Scientist: The target is the PRC barrel domain of ribosome maturation factor RimM from Gluconacetobacter diazotrophicus: QDEFYFTDLIGMDVRAQGTDAPLGRVLVVHDYGAGVSLELGGQGHAPLILPFTRACFPVVDVAAGRIEAVLPDEIEVQGDLSD

The starting antibody Fv, numbered sequentially along each chain, is: VH: QVQLVQSEAEVKKPGSSVKVSCKASGGLFINSAISWVRQAPGQGLEWMGGIILIFGSINYAQKFQGRVTITADKSTSTAYMELSSLRSEDTAVYYCARQEWGTPDDSDDDYDYWGQGTLVTVSS VL: DIQMTQSPSSLSASVGDRVTITCRASQSIYSALNWYQQKPGKAPKLLIYAASKLESGVPSRFSGSGSGTDFTLTISSLQPEDFATYYCQQELTFPWTFGQGTKVEIK

Predicted structure:
């Protein structure tokens, strides 16, 4: 039977919920014991690391290759640095 | 109706182990987490540990580290929690809960499903 | 571990009252906070996730607010079915700790 592993998310396109603004793609899954975080970036976006919580990632659709994110108020959007 | 069905209540002696099952009928594991939460009589909710199924990422609350083992069997959609070296203060109702990340096809995501609870009584 | 402290531990209220329950995290959890309702003999039921978002089927008299460390659950007009115990839970970092609970009783 199919396994659910990190590679299912790497490379997925990530968009801001509501605005559909691109936030990059999943580059790295960080799992260091206190929780899981996704590192987003590429295609001119500055790196952005968000905790893998339902608050930050309300939609994760592996089959469609689609992730929607909500940026916490305390984390500044850093995509502007890329261009 | 959801559909986390847990194994039956158990009476255990101190020093023994208990393994509680949680079968998730009709649900997908692919974008979910399974948590184990217990509640002693008259007390609040206590998170014991969980598994994020997308990553196979498992974590235990420090209080239970070394005594608890959480596993999941994807082919039967069943999660398990085993607690060893039981003491009288481990008497509690043990819940499994499935937390889901949303999908585009579900405009109103239902994120939490809870089992009915399994009473484990530890008495000498 | 992140400690979650609820206030009050219990309260008495009448049908129609506005009820406010607070939850404080020992460090910032951004908006990674859930609110649960639990009735005697039943499993908890999710009301609010991501601090302020209503779970499907939850009446609009329930609302959540806050971010960072201070969070509030509000019931705008208490109904007979709302007498229960309410728990907050953070899900930013493991362990996903709960508050100690707030029992809402009929006055």
């Amino acid at each position: 039977q199919d396994e659910f592993y990190f590679t299912d998310l790497i490379g997925m396109d990530v968009r801001a919920q509501g605005t559909d603004a691109p936030l990059g793609r999943v580059l790295v899954v960080h799992d260091y014991g206190a929780g899981v975080s996704l590192e987003l970036g590429g295609q001119g976006h500055a790196p952005l690391i968000l905790p893998f919580t339902r608050a930050c990632f309300p939609v994760v659709d592996v089959a469609a290759g689609r992730i929607e994110a909500v940026l916490p108020d305390e984390i500044e959007v850093q995509g502007d640095l890329s261009d | 109706q959801v559909q986390l069905v847990q194994s039956e209540a158990e009476v255990k002696k101190p020093g023994s182990s208990v393994k509680v099952s949680c079968k998730a009928s009709g649900g997908l594991f692919i974008n979910s987490a399974i948590s184990w939460v217990r509640q002693a009589p008259g007390q609040g909710l206590e998170w014991m540990g969980g598994i994020i199924l997308i990553f196979g990422s498992i974590n235990y609350a420090q209080k239970f580290q070394g005594r608890v083992t959480i596993t999941a069997d994807k082919s039967t959609s069943t999660a398990y929690m085993e607690l060893s070296s039981l003491r009288s203060e481990d008497t509690a109702v043990y819940y499994c809960a499935r937390q889901e990340w949303g999908t585009p096809d579900d405009s109103d995501d239902d994120y939490d499903y809870w089992g009915q609870g399994t009473l484990v009584t530890v008495s000498s | 571990d992140i400690q979650m402290t609820q206030s009050p531990s219990s309260l008495s209220a009448s049908v129609g009252d506005r009820v406010t329950i607070t939850c404080r995290a020992s460090q910032s959890i951004y908006s990674a906070l859930n609110w649960y309702q639990q009735k005697p003999g039943k499993a908890p039921k999710l009301l609010i996730y991501a601090a302020s978002k209503l779970e499907s089927g939850v009446p609009s008299r329930f609302s959540g607010s806050g971010s960072g460390t201070d969070f509030t659950l509000t019931i705008s007009s208490l109904q007979p079915e709302d007498f229960a115990t309410y728990y907050c839970q953070q899900e930013l970092t493991f362990p996903w700790t709960f508050g100690q609970g707030t029992k809402v009783e009929i006055k």

Colleague: All structures and outcomes here are computed predictions, plausible but unconfirmed by measurement.

Scientist: The first round is heavy W101I/G102V/P104W with light E91Y. What do the original residues touch, and what happens?

Colleague: In CDR-H3, Trp101 lies against target Phe52, Arg54, Phe57 and Val60, Gly102 forms backbone hydrogen bonds with target Pro58 and Val60, and Pro104 meets target Val59 and Asp61. Light Glu91 salt-bridges target Arg54. The variant ranks far worse than the start, our reference, with no reliable pose to explain why.

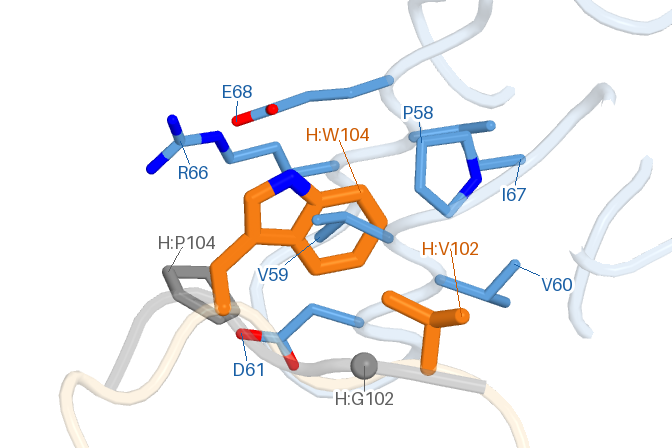
Heavy P104W/G102V overlaid on the earlier pose near target Pro58 to Asp61, with old side chains gray, new ones orange and the target blue. Throughout, dashed lines are the polar contacts of just the one model drawn; only those that persist from model to model count as bonds in the text.

Scientist: What about heavy W101Y with light Y30G, where the CDR-L1 tyrosine touches target Pro72 and Glu74?

Colleague: It scores below the reference, and its placement is uncertain. Both swaps shrink aromatic contact residues, which may cost packing.

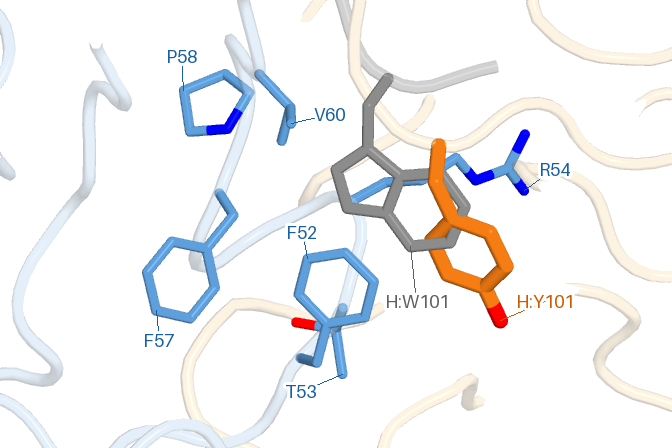
Heavy W101Y near target Phe52, Arg54 and Phe57.

Scientist: Next is heavy I54E/W101L/G102K with light Y30T. Ile54, in CDR-H2, touches target Leu9 and bonds to the target's Tyr5 backbone.

Colleague: This comes out far behind in the prediction, without a dependable pose. New charges beside hydrophobic target residues may contribute.

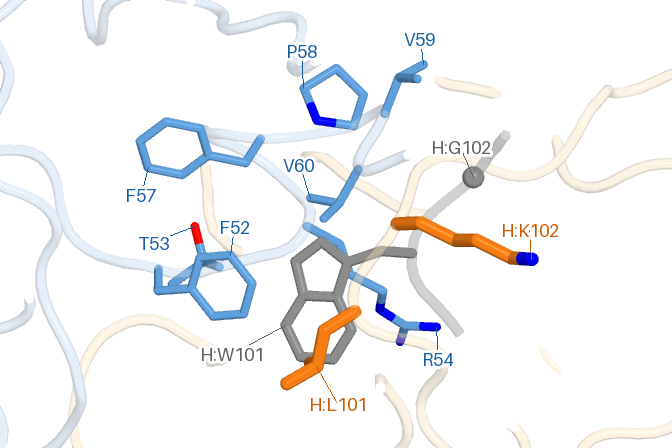
Heavy W101L/G102K overlaid on the earlier pose near target Phe52, Pro58 and Val60.

Scientist: And heavy I54M/S57N with light Y30L/S31R? Heavy Ser57 hydrogen-bonds to target Asp31, while light Ser31 grazes target Ala55.

Colleague: That ranks better and becomes the reference. Heavy Met54 rests against target Tyr5 and Leu9, and heavy Asn57 keeps the serine's bond. Light Leu30 meets target Pro51, light Arg31 salt-bridges target Asp73, and light Thr93 gains target Ala34. Arginine plausibly suits that acidic loop, but no swap can be credited alone.

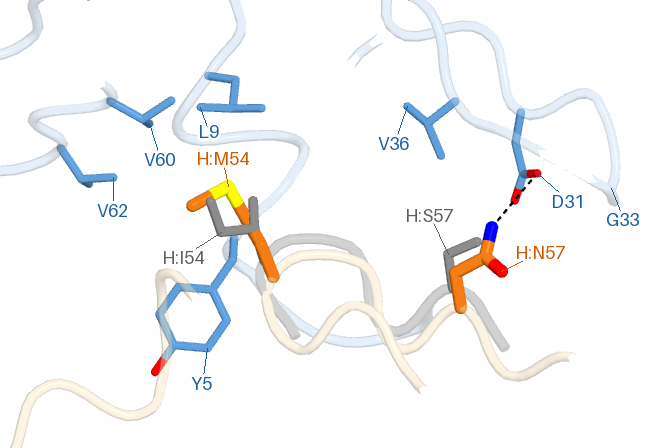
Heavy I54M/S57N near target Tyr5, Leu9 and Asp31.

Scientist: How about heavy G102D/T103V/Y111W with light A32E? Heavy Thr103 brushes target Val59 and Val60, heavy Tyr111's backbone bonds to target Arg54, and light Ala32 touches target Thr53.

Colleague: It is predicted to bind more weakly. The backbone bonds survive and light Glu32 hydrogen-bonds to target Thr53, but light Leu30 loses target Pro51 and light Lys53 loses target Gln17. Perhaps the added bulk shifts the light chain.

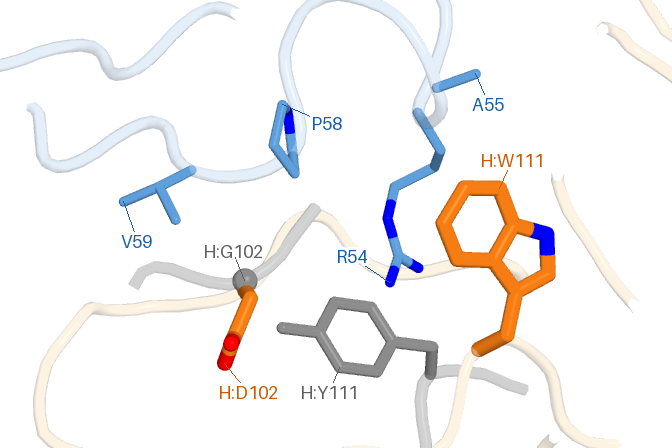
Heavy G102D/Y111W near target Arg54 and Pro58.

Scientist: Now heavy W101Y comes with light F94E. That CDR-L3 phenylalanine holds target Ala34 through packing and a backbone bond.

Colleague: The pair scores far below the reference. No trustworthy pose emerges, though lost hydrophobic surface is a possible cause.

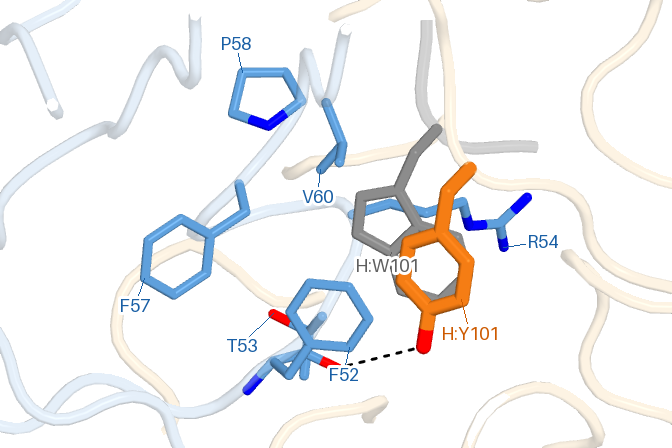
Heavy W101Y beside target Phe52, Thr53 and Val60.

Scientist: What of heavy Y111D/D112I? Beside the tyrosine's backbone bond, heavy Asp112 now only skims target Arg54.

Colleague: It ranks worse. Neither new residue holds the target, heavy Gly102 loses its bond to target Pro58, and heavy Met54 trades target Leu9 for Phe4. This end of CDR-H3 may help position the loop.

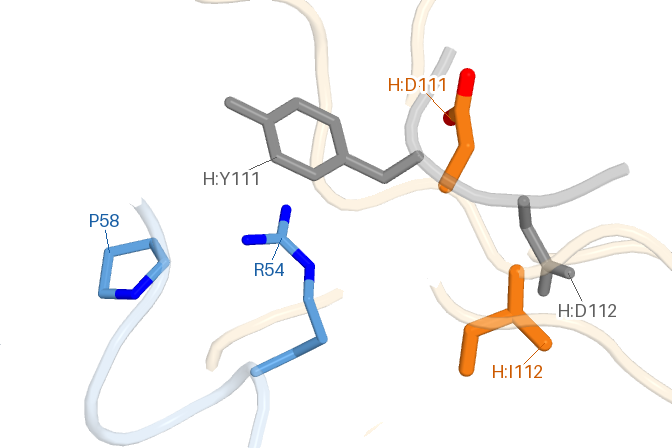
Heavy Y111D/D112I near target Arg54 and Pro58.

Scientist: And heavy P104V alone, where proline meets target Val59 and Asp61?

Colleague: It comes out ahead in the prediction and is carried forward. Valine lies against target Asp61 and Arg66, and its backbone bonds to that aspartate, probably using the amide hydrogen proline lacks. Heavy Asn31 also gains a bond to the target's Val60 backbone, and heavy Thr103 reaches target Asp61.

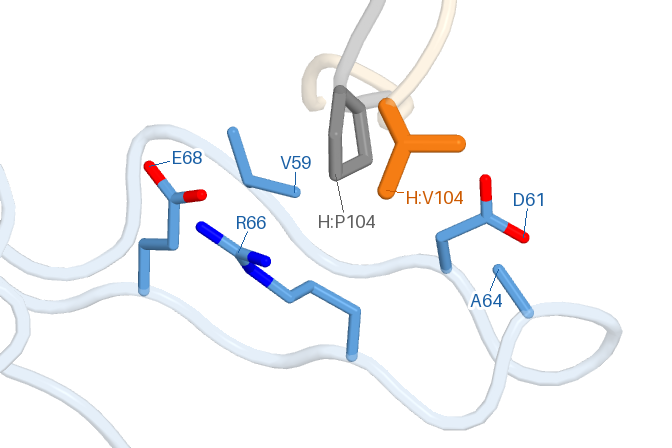
Heavy P104V near target Asp61 and Arg66.

Scientist: Heavy L53P changes a CDR-H2 residue with no lasting target contact. Does it matter?

Colleague: It scores below the reference. Proline makes no steady contact either, and light Leu30 loses target Glu74. The contacts explain little, but proline may strain the loop.

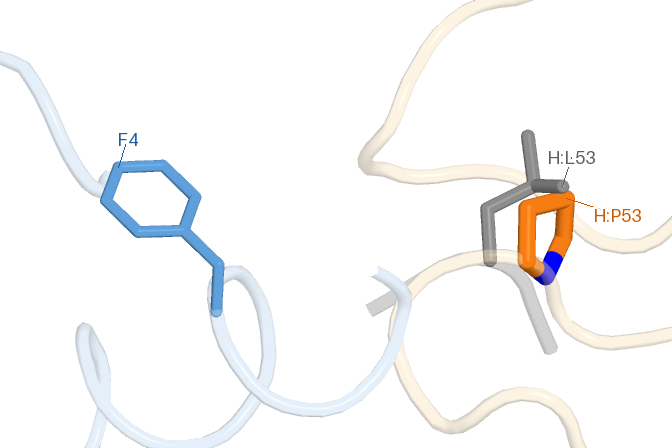
Heavy L53P near target Phe4.

Scientist: What about heavy L53Q with light E91R, at the salt bridge to target Arg54?

Colleague: Predicted binding is far weaker, and the pose is unresolved. Two facing arginines would likely repel, although the heavy swap may also contribute.

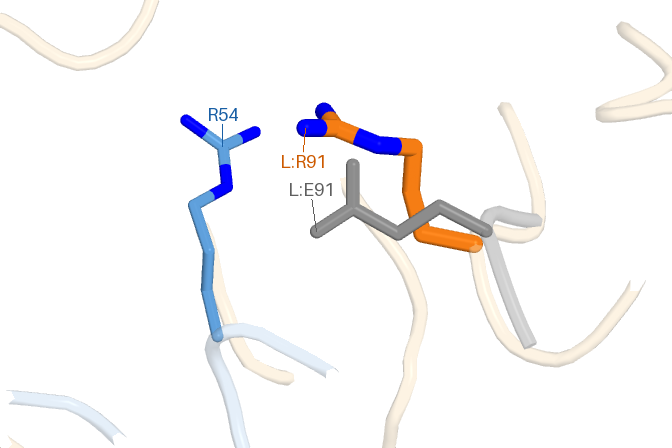
Light E91R overlaid on the earlier pose beside target Arg54.

Scientist: Then heavy L53Y/D112Q, at two positions with little or no contact?

Colleague: That ranks far worse. Neither replacement engages the target. Elsewhere, contacts with target Val60, Thr53 and Ala34 are lost while bonds to target Phe57 and Asp73 appear. This hardly explains so large a drop, so the effect may be indirect.

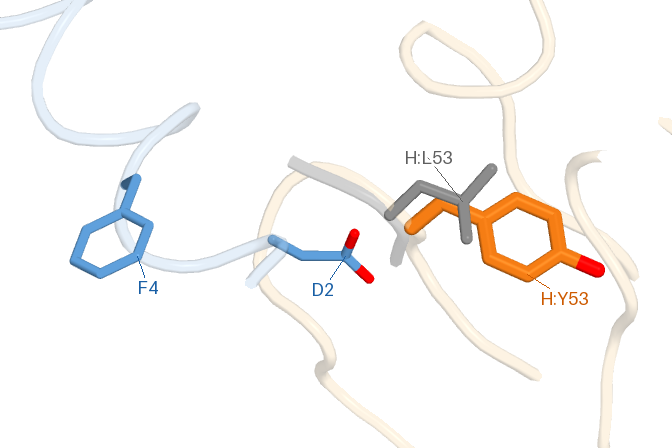
Heavy L53Y near target Asp2 and Phe4.

Scientist: Next is heavy I51V/F55M with light S28Y/T93W. Heavy Ile51 has no stable contact, while heavy Phe55 sits among target Phe6, Leu9, Val29, Val36 and Phe52. Light Ser28 bonds to target Glu74, and light Thr93 touches target Ala34.

Colleague: It scores about level, so the reference stays. Methionine keeps that patch except target Leu9, and tryptophan adds target Tyr32 and Gly35, but the bond to target Glu74 goes. Gains and losses may cancel.

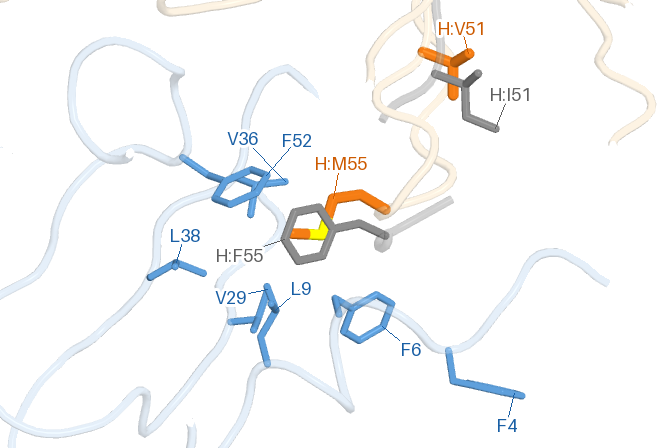
Heavy F55M/I51V near target Phe6, Val29 and Phe52.

Scientist: And heavy N57H/V104Y? The asparagine currently touches target Val36, and the valine target Asp61 and Arg66.

Colleague: It ranks about the same and is not kept. Histidine bonds to target Asp31 and Gly33, while tyrosine retains the backbone bond and adds a hydrogen bond to target Glu68. Extra contacts need not improve the prediction.

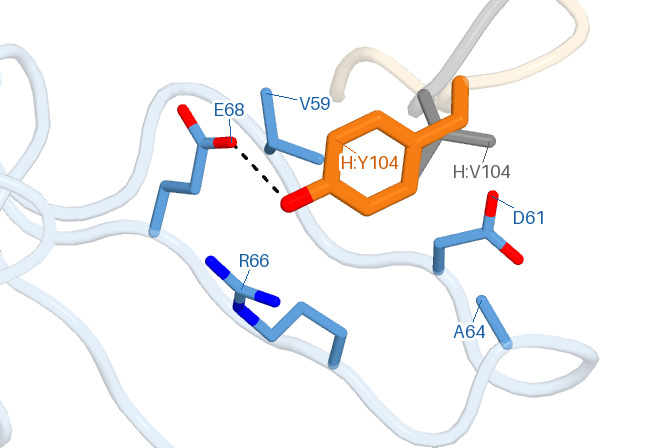
Heavy V104Y near target Asp61, Arg66 and Glu68.

Scientist: How does heavy W101E/G102M fare, at the residues gripping target Phe52, Phe57, Pro58 and Val60?

Colleague: It falls far behind in the prediction, with no credible pose. Glutamate is probably a poor substitute for a broad ring on this largely hydrophobic surface.

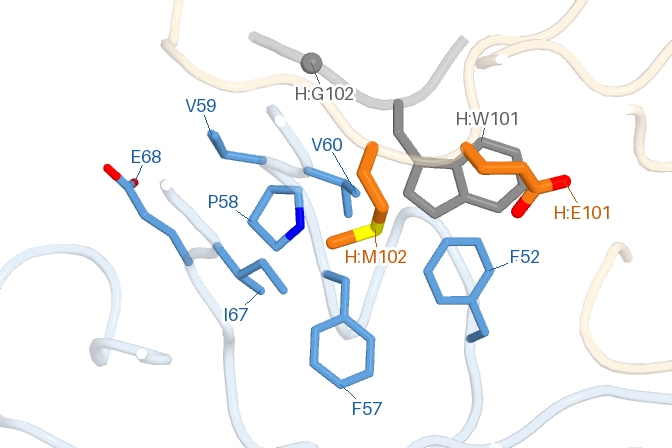
Heavy W101E/G102M overlaid on the earlier pose near target Phe52, Phe57 and Val60.

Scientist: What about heavy G56D with light A32S? The glycine has no steady partner, and the alanine touches target Thr53.

Colleague: It is predicted to bind more tightly and becomes the reference. Serine hydrogen-bonds to that threonine, aspartate finds no partner, and heavy Ile30 gains target Phe4. A small hydroxyl may add a bond without crowding, though the swaps are not separated.

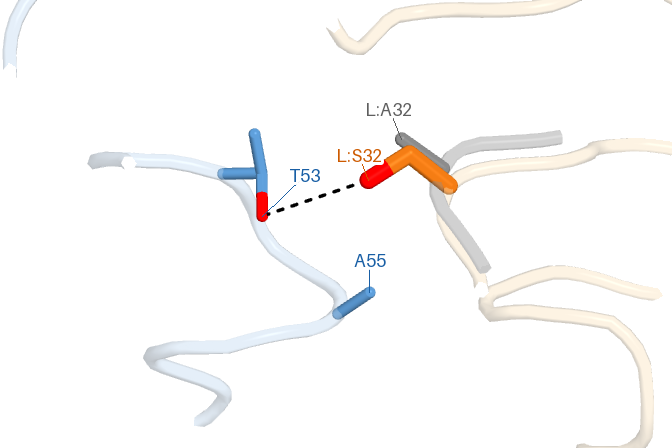
Light A32S near target Thr53 and Ala55.

Scientist: And heavy W101F/T103K? The tryptophan now also bonds to the target's Thr53 backbone, and heavy Thr103 touches target Asp61.

Colleague: That ranks worse. Lysine keeps the contact without forming a salt bridge. Phenylalanine retains most packing but loses target Phe57 and the hydrogen bond, suggesting that the indole's size and NH both help.

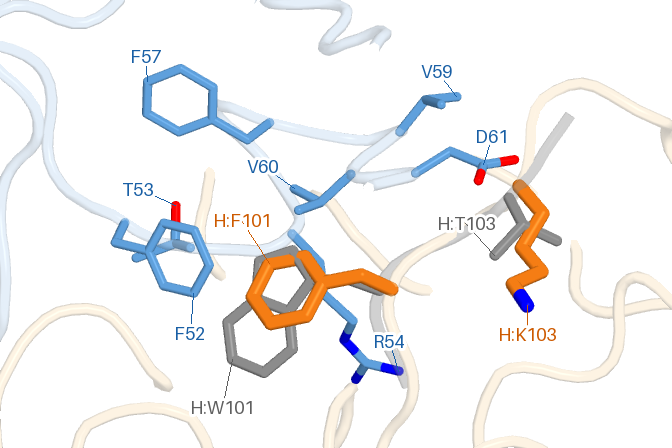
Heavy W101F/T103K near target Thr53, Phe57 and Asp61.

Scientist: What happens with heavy F55I/D56W/W101S and light S28Y? That covers both aromatic contacts, the unpartnered aspartate and the bond to target Glu74.

Colleague: It scores far below the reference and cannot be placed reliably. Shrinking both aromatics probably leaves their hydrophobic patches poorly covered.

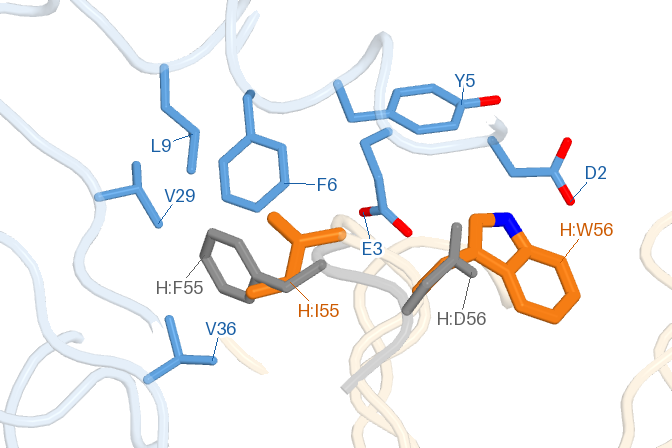
Heavy F55I/D56W near target Phe6, Leu9 and Val36.

Scientist: Which design is best overall?

Colleague: The one carrying heavy I54M/G56D/S57N/P104V and light Y30L/S31R/A32S, which ranks far better than the start and has a confidently predicted interface: VH: QVQLVQSEAEVKKPGSSVKVSCKASGGLFINSAISWVRQAPGQGLEWMGGIILMFDNINYAQKFQGRVTITADKSTSTAYMELSSLRSEDTAVYYCARQEWGTVDDSDDDYDYWGQGTLVTVSS VL: DIQMTQSPSSLSASVGDRVTITCRASQSILRSLNWYQQKPGKAPKLLIYAASKLESGVPSRFSGSGSGTDFTLTISSLQPEDFATYYCQQELTFPWTFGQGTKVEIK

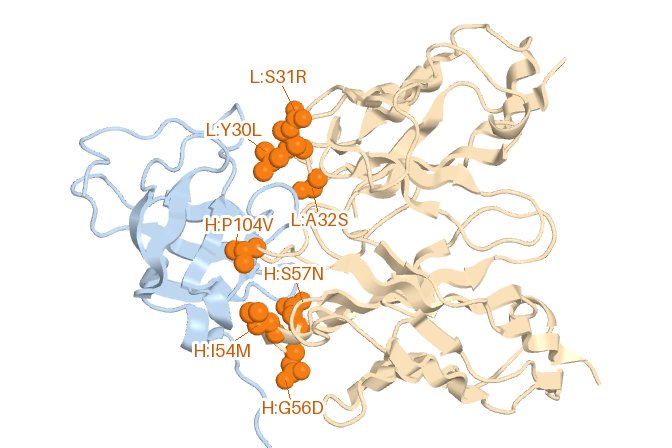
The final complex, with the target pale blue, the binder pale orange and changed side chains as orange spheres.

Scientist: So what does this target want?

Colleague: The predictions favor tryptophan at heavy 101 against target Phe52, Arg54 and Phe57. Every variant replacing it falls behind, although each carries other swaps. Heavy 54 and 55 suit hydrophobic side chains near target Phe6 and Leu9, and light 91 suits a glutamate facing target Arg54.

They also favor CDR-H3 backbone bonds to target Pro58, Val60 and Asp61, with glycine at heavy 102 and valine rather than proline at heavy 104, the only gain traced to a single swap. Small polar residues fit elsewhere, such as light Ser32 by target Thr53 and heavy Asn57 by target Asp31.

The predictions argue against shrinking heavy Trp101, reversing light Glu91's charge, or treating heavy Leu53 and Asp112 as free to change because they make so little contact.